# Mutating a minibinder against a Streptomyces tetratricopeptide repeat protein

The binder covers a largely nonpolar surface of this Streptomyces tetratricopeptide repeat protein, where proline-rich loops meet helices bearing aromatic side chains. It has 76 residues and two helices.

Target sequence: MTRVEEEATAGEMTNGTAGEAAQAGKAAEATEATEATEATDGGTDQPSPPLVPCPVPLCGTPNDPDAATCSACDTPLFGYGRLRLYPDYLFNQGLAAARDNRLTAARDCFAAVVHWCPTDTEARNALALASLQLGDRDSARWHWQEVLRRRSGDRRAASGLSRLDRDPG

Starting binder: MKKFLTKEEIERLKKLLEEMRKYYKMLSEKFKEEDKNPDDDFFEFLNEIKEIKMKIRILSEKIEKILRKAGIDSLD

Structure prediction before any mutation:
Amino acid sequence: MTRVEEEATAGEMTNGTAGEAAQAGKAAEATEATEATEATDGGTDQPSPPLVPCPVPLCGTPNDPDAATCSACDTPLFGYGRLRLYPDYLFNQGLAAARDNRLTAARDCFAAVVHWCPTDTEARNALALASLQLGDRDSARWHWQEVLRRRSGDRRAASGLSRLDRDPG
Amino acid sequence: MKKFLTKEEIERLKKLLEEMRKYYKMLSEKFKEEDKNPDDDFFEFLNEIKEIKMKIRILSEKIEKILRKAGIDSLD
């Protein structure tokens, strides 16, 4: 699972009055495993995906990556499959929420990715932007500064900080 | 000696494995619930998943300690 990089630019919210004002507030469309994500297993005709060993100690039986249960020990694997790719799933969920103008949900998704992967500058940039869209300028500044501390040439973080300096609130 | 597991250690290992499978079941149920109601308190969902992941990690470490003490090969 890789991230949908082009729309990671929730930072596409330029100063130009983006139109995503209102909230979308819908309970649907969270089936991101089928639409918003890379289709690692869309039922398409592709090379056999690598098998995933059951995570239970002493089992380790190879299973399809999307298996609902282990073929040998019956352990439910649906949640493990989600957790195994969770940062990428969660980042894509954050992107989908941002596109729907569900800014709190988007910010929480990106915050969770950053919590699990503190060095993930892509997720931290998205978190900074979502924080700004929710009015939390201090968090946005802190996160963009943290990105630049780790990657001094990061254009998104530099652009975000410039945006904050032009618009003091 | 290194393959010597006491009866108590075997029973403890069985209990740990059973408990670990319960947490994997809970993990699956939580993701299914989130898929049905994605607008629920998302932060609470993330905390619950993090807790379940931590429990599984702790159980795995306990199981590995028992297996290593008995000289059973680690899962590298």

All structures and binding effects here are computed, and none is measured. Each variant is made from, and compared with, the best design so far, called the incumbent. Mutations always belong to the binder.

## p.Leu27Ile and p.Ser28Asn

In helix 1, Leu27 rests on target Gly79 and Leu83, while Ser28 hydrogen-bonds to the backbone of target Phe78 and Gly79. Should these mutations be avoided?

Prediction: Not necessarily; they are about neutral, and the incumbent stays. Ile27 loses target Leu83, but Asn28 keeps both backbone bonds, suggesting that another small polar residue can serve there.

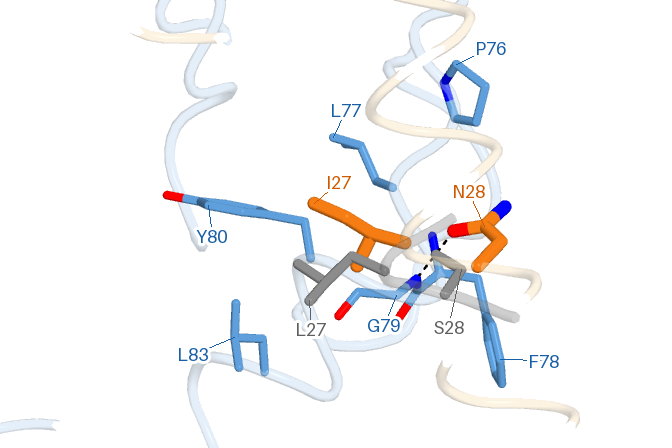
p.Leu27Ile and p.Ser28Asn near target Phe78, Gly79 and Leu83, with old side chains gray, new ones orange and target residues blue. These views use one predicted model apiece and draw its polar contacts as dashes; the text counts only contacts that most of the models share.

## p.Phe31Leu and p.Lys53Arg

Phe31 in helix 1 lies against target Phe78, Gly79, Arg82 and Tyr86; Lys53 in helix 2 meets target Leu83. Does this variant gain or lose affinity?

Prediction: It loses a great deal. No reliable binding pose emerges. Leucine may be too small to replace the broad aromatic ring, though Arg53 could also be responsible.

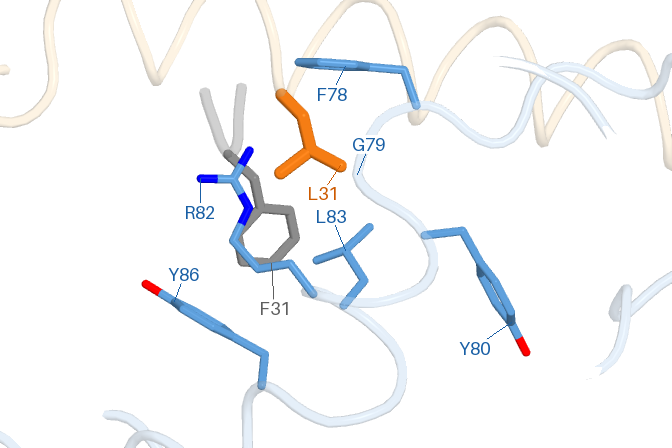
p.Phe31Leu beside target Phe78, Gly79, Arg82 and Tyr86.

## p.Met20Gln and p.Lys50Arg

Met20 in helix 1 covers target Pro57, and Lys50 in helix 2 grazes target His115. Is this variant the better binder?

Prediction: No, it is worse. Arg50 bonds to the backbone of target His115 and reaches Pro118, but Gln20 only skims the proline. A polar amide is probably a poor substitute for methionine on that nonpolar ring.

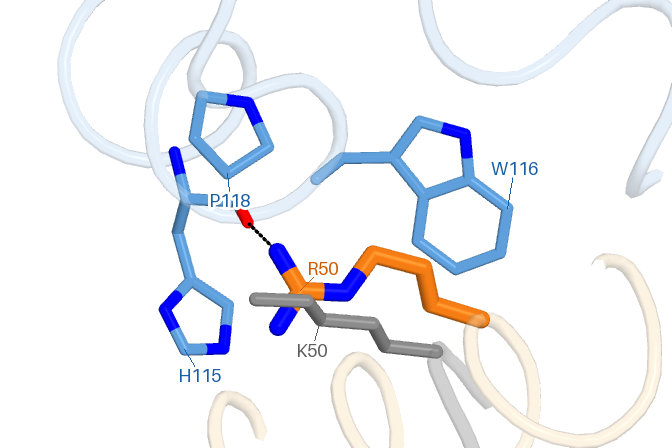
p.Lys50Arg beside target His115, Trp116 and Pro118.

## p.Lys32Ile and p.Phe42Lys

Lys32 in helix 1 leans on target Phe78, and Phe42 in helix 2 on target Leu90. How do these mutations affect affinity?

Prediction: There is no discernible effect, and neither is kept. The binder adopts a different pose, with Ile32 brushing target Leu58 and Lys42 making no lasting contact, so this says little about the original site.

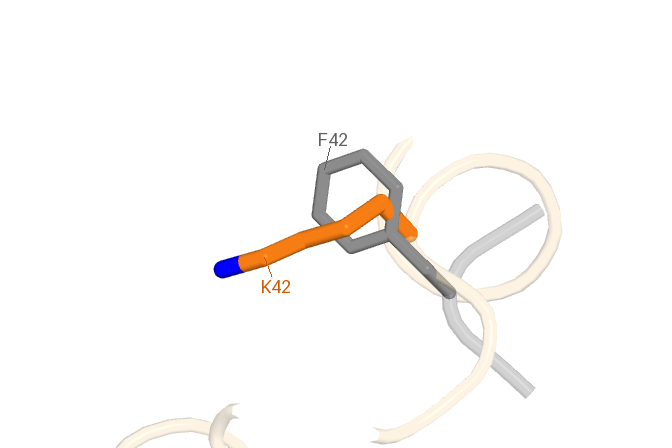
p.Phe42Lys, with the old binder overlaid on the variant's pose.

## p.Leu17His and p.Phe42Lys

Leu17 in helix 1 sits on target Pro57, and Phe42 on target Leu90. Should this pair be avoided?

Prediction: No, it boosts binding and becomes the incumbent. His17 lightly touches target Val56 and Pro57, while Lys42 keeps the Leu90 contact, presumably through its hydrocarbon stem. Binder Met20 gains target Val56 and binder Lys53 gains target Trp116, although binder Arg21 loses its bond to target Thr75. The packing may have settled more favorably, but neither mutation can be credited alone.

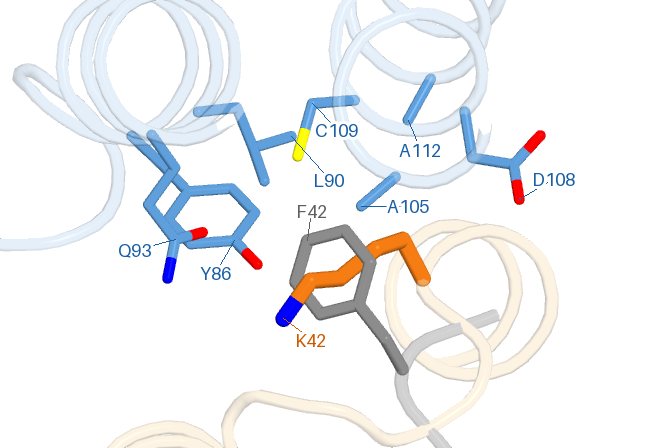
p.Phe42Lys near target Tyr86, Leu90 and Asp108.

## p.Ser28Asp and p.Lys50Arg

In this incumbent, Ser28 touches target Phe78 and bonds to the Gly79 backbone; Lys50 lies on target Trp116. Could you tell me whether this variant gains or loses affinity?

Prediction: Neither, so the incumbent stays. Asp28 bonds to the backbone of both target Phe78 and Gly79, and Arg50 remains on Trp116. The added bond brings no evident net benefit in this pairing.

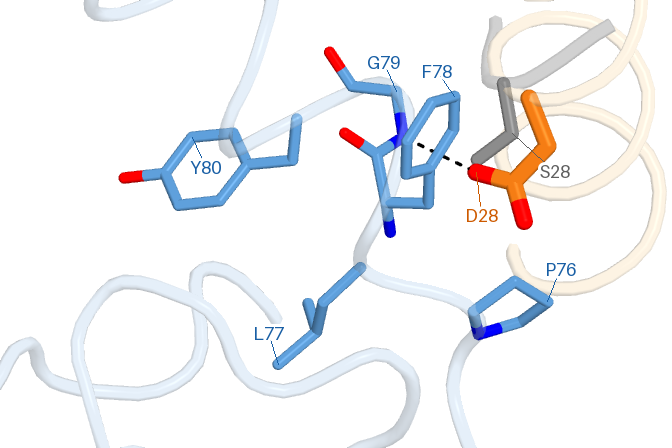
p.Ser28Asp beside target Phe78 and Gly79.

## p.Ser28Asp and p.Lys32Ile

Ser28 and Lys32, a helical turn apart, both touch target Phe78, and the serine bonds to the Gly79 backbone. Does this variant bind better?

Prediction: Yes, and it becomes the incumbent. Asp28 bonds to both backbone positions, Ile32 packs against target Phe78, and binder Tyr24 gains target Pro76. A carboxylate plausibly suits backbone amides at the start of a target helix, and isoleucine suits an aromatic ring. Each was neutral with a different partner, so the credit goes to the pair.

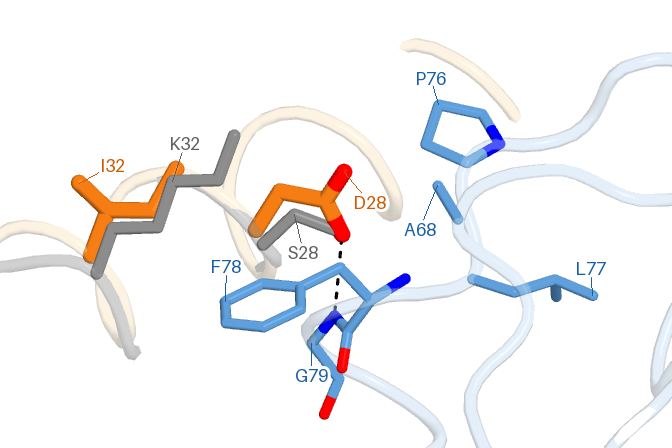
p.Ser28Asp and p.Lys32Ile near target Phe78 and Gly79.

## p.Lys50Arg

Lys50 now bonds to the backbone of target His115 and lies along Trp116. What does arginine alone do to affinity?

Prediction: Affinity decreases sharply. The variant has no dependable pose and is dropped. Arginine was accommodated here in earlier variants, so simple bulk is an unconvincing explanation.

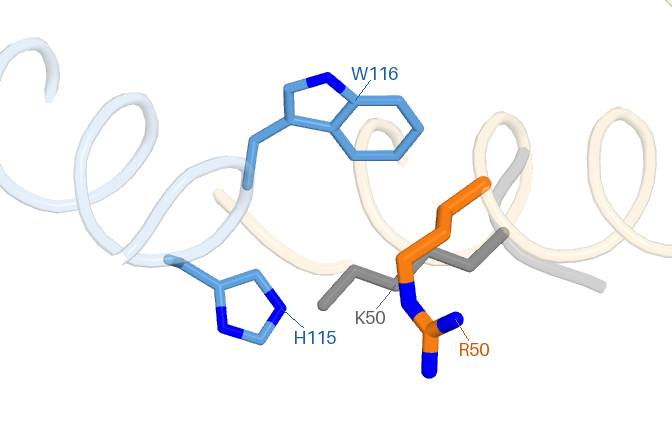
p.Lys50Arg overlaid on the incumbent's pose, near target His115 and Trp116.

## p.Phe43Ile

Phe43 in helix 2 contacts target Ala111, Ala112 and His115. Should isoleucine be avoided here?

Prediction: No, it improves binding, and this variant becomes the incumbent. Ile43 keeps target Ala112 and His115 while giving up Ala111. This single mutation accounts for the gain, perhaps because a smaller nonpolar side chain fits more comfortably against the target helix.

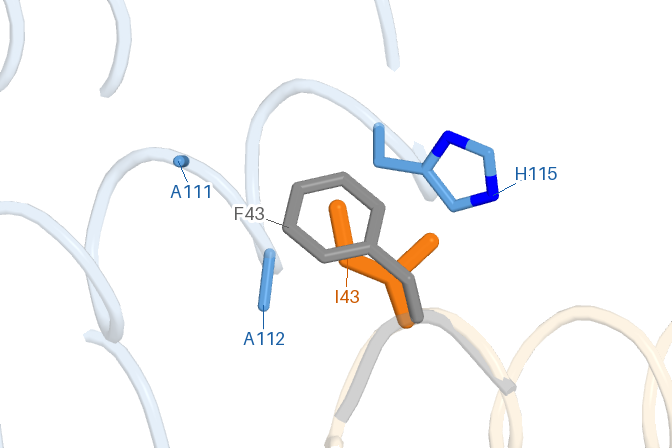
p.Phe43Ile beside target Ala111, Ala112 and His115.

## p.Lys69Glu and p.Leu75Ala

Neither binder Lys69, late in helix 2, nor binder Leu75, in the tail, has a lasting target contact. Is affinity gained or lost with these mutations?

Prediction: Much is lost, and no pose is trustworthy. The contacts do not explain this; the charge reversal or the smaller side chain might unsettle the binder itself.

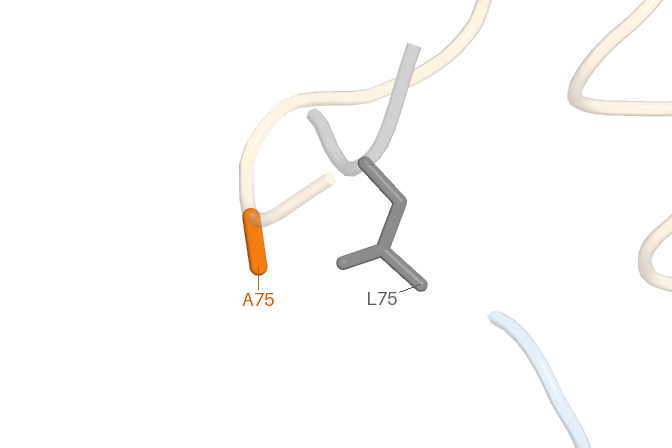
p.Leu75Ala, with the variant overlaid on the incumbent's pose.

## p.Lys50Arg alongside Ile43

Lys50 still bonds to the backbone of target His115 and lies on Trp116. With binder Ile43 in place, does arginine make the better binder?

Prediction: No, the two are comparable, and lysine stays. Arg50 rests on target Trp116 and bonds to that residue's backbone instead. The same mutation fared far worse alongside binder Phe43, so its effect appears to depend on context.

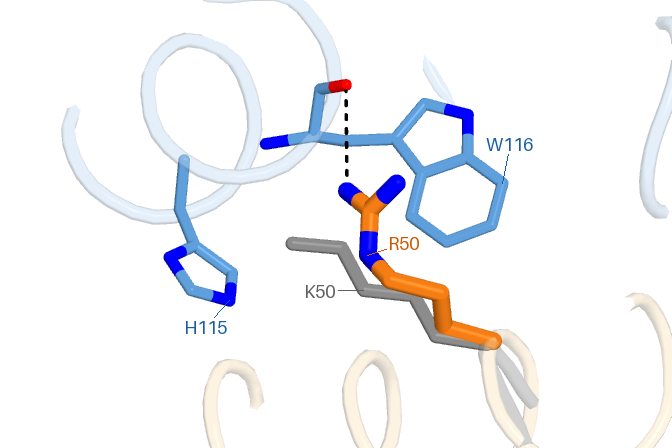
p.Lys50Arg beside target His115 and Trp116.

## p.Asp76Asn

Asp76, the binder's last residue, makes no persistent target contact. What is the effect of replacing it with asparagine?

Prediction: Affinity falls steeply. Asn76 also stays clear of the target, but the pose shifts: binder Met20 and Ile63 leave target Pro57, and binder Leu67 leaves target Leu58. Losing that packing probably matters, though why removing this charge moves the binder is unclear.

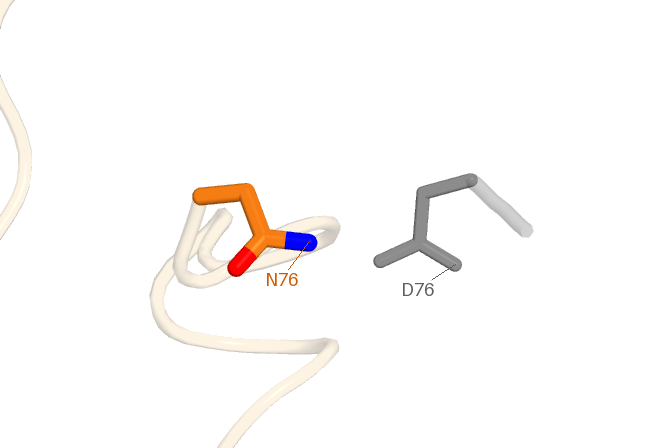
p.Asp76Asn, with the old binder overlaid on the variant's pose.

## p.Lys50Arg and p.Asp76Asn

Binder Lys50 engages target His115 and Trp116, while binder Asp76 has no regular partner on the target. Should the combined mutations be avoided?

Prediction: Yes, binding drops heavily. The binder takes another pose, in which neither new residue holds the target. Asn76 was damaging alone, and Arg50 does not rescue it.

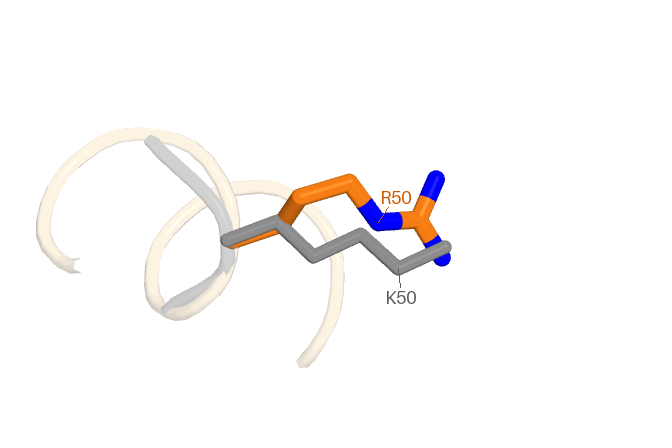
p.Lys50Arg, with the old binder overlaid on the variant's pose.

## p.Asp28Ser and p.Glu34Leu

In helix 1, Asp28 bonds to the backbone of target Phe78 and Gly79, and Glu34 hydrogen-bonds to target Tyr86. Would this variant gain or lose affinity?

Prediction: It loses substantially. Ser28 keeps only the Gly79 bond, and Leu34, whose side chain cannot hydrogen-bond, parts from Tyr86. Binder Arg21 and Glu64 also lose target Pro76 and Pro57, respectively. The missing polar anchors are a likely cause, but their shares cannot be separated.

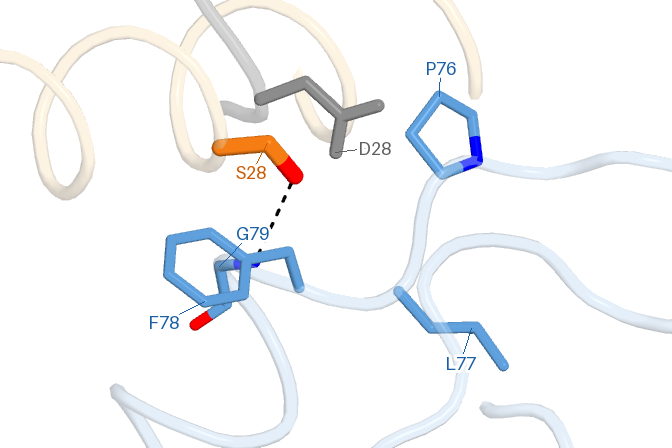
p.Asp28Ser beside target Phe78 and Gly79.

## p.Met20Phe and p.Ile32Leu

Met20 nestles against target Val56 and Pro57, and Ile32 against target Phe78. Is this variant the stronger binder?

Prediction: No, it is far weaker, with no convincing pose. Both positions remain nonpolar, which points to shape. A rigid ring may not fit where flexible methionine does, although Leu32 may contribute.

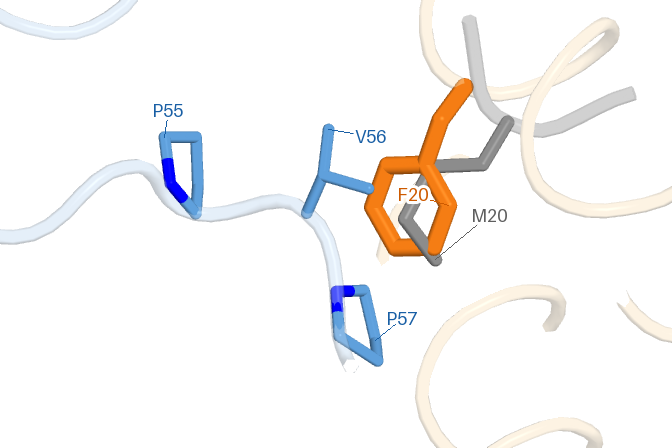
p.Met20Phe near target Pro55, Val56 and Pro57.

## p.Lys25His and p.Lys50Val

Lys25 in helix 1 grazes target Pro76; Lys50 bonds to the backbone of target His115 and covers Trp116. How does affinity respond to these mutations?

Prediction: It decreases greatly. His25 is as marginal as the lysine was, whereas Val50 loses the bond and scarcely reaches the tryptophan. Valine's short, nonpolar side chain is the likelier cause.

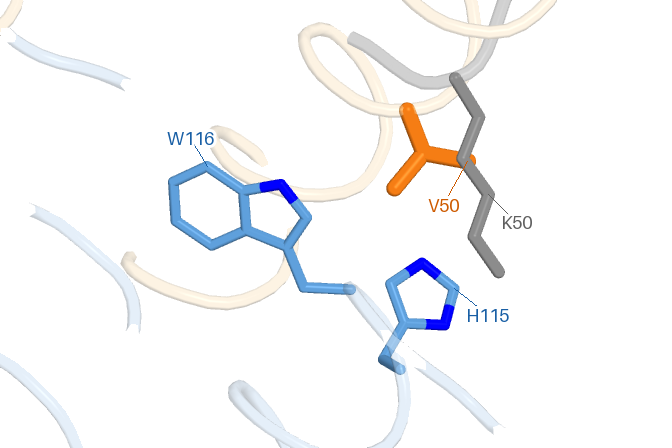
p.Lys50Val beside target His115 and Trp116.

## p.Leu27Pro and p.Phe45Leu

Leu27 in helix 1 meets target Gly79 and Tyr80, and Phe45 in helix 2 meets target Tyr86. Should these mutations be avoided?

Prediction: Yes, binding drops severely, and no credible pose remains. Proline lacks the backbone hydrogen a helix needs and probably distorts helix 1, while Leu45 gives up an aromatic partner for the tyrosine.

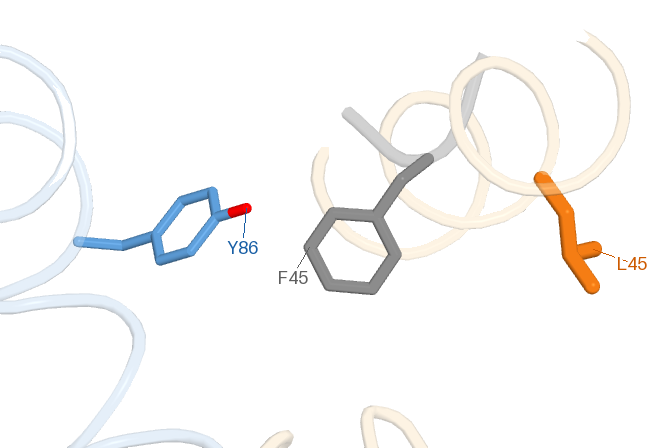
p.Phe45Leu overlaid on the incumbent's pose, near target Tyr86.

## The best design and what the target favors

The best design carries p.Leu17His, p.Ser28Asp, p.Lys32Ile, p.Phe42Lys and p.Phe43Ile. It is predicted to bind far better than the starting binder, with a confidently modelled interface.

Final binder: MKKFLTKEEIERLKKLHEEMRKYYKMLDEKFIEEDKNPDDDKIEFLNEIKEIKMKIRILSEKIEKILRKAGIDSLD

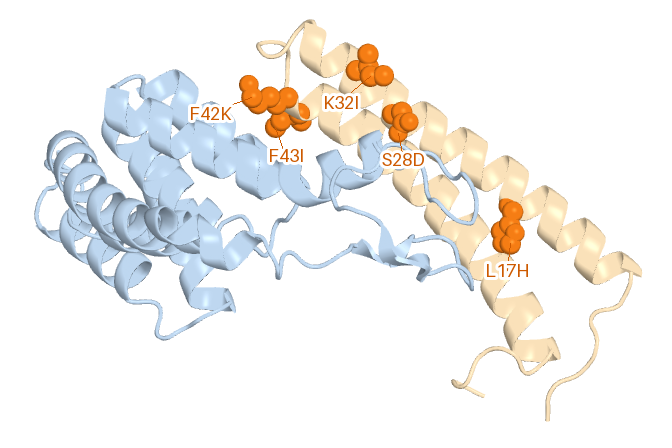
The final complex, with the target pale blue, the binder pale orange and side chains that differ from the start as orange spheres.

The predictions favor nonpolar cover for the target loops: binder Met20 and Ile63 on target Pro57, binder Leu67 on target Leu58, and binder Tyr24 on target Pro55 and Pro76. At the center, they favor a small hydrogen-bond acceptor, binder Asp28, at the backbone of target Phe78 and Gly79, with binder Ile32 against the Phe78 ring. Binder Phe31 and Phe45 supply aromatic contact with target Tyr86, while binder Glu34 bonds to that tyrosine and binder Asp35 forms a salt bridge with target Arg82.

Around target Ala112, His115 and Trp116, the predictions favor isoleucine over phenylalanine at binder position 43, and a long side chain that donates a hydrogen bond at 50, where lysine is more dependable than arginine.

They argue against neutralizing binder Asp76 and, less certainly because the mutations came in pairs, against proline within helix 1, glutamine or phenylalanine at 20, leucine at 31, 34 or 45, valine at 50, and changing binder Lys69 and Leu75. Even a residue that makes no target contact can matter to the predicted pose.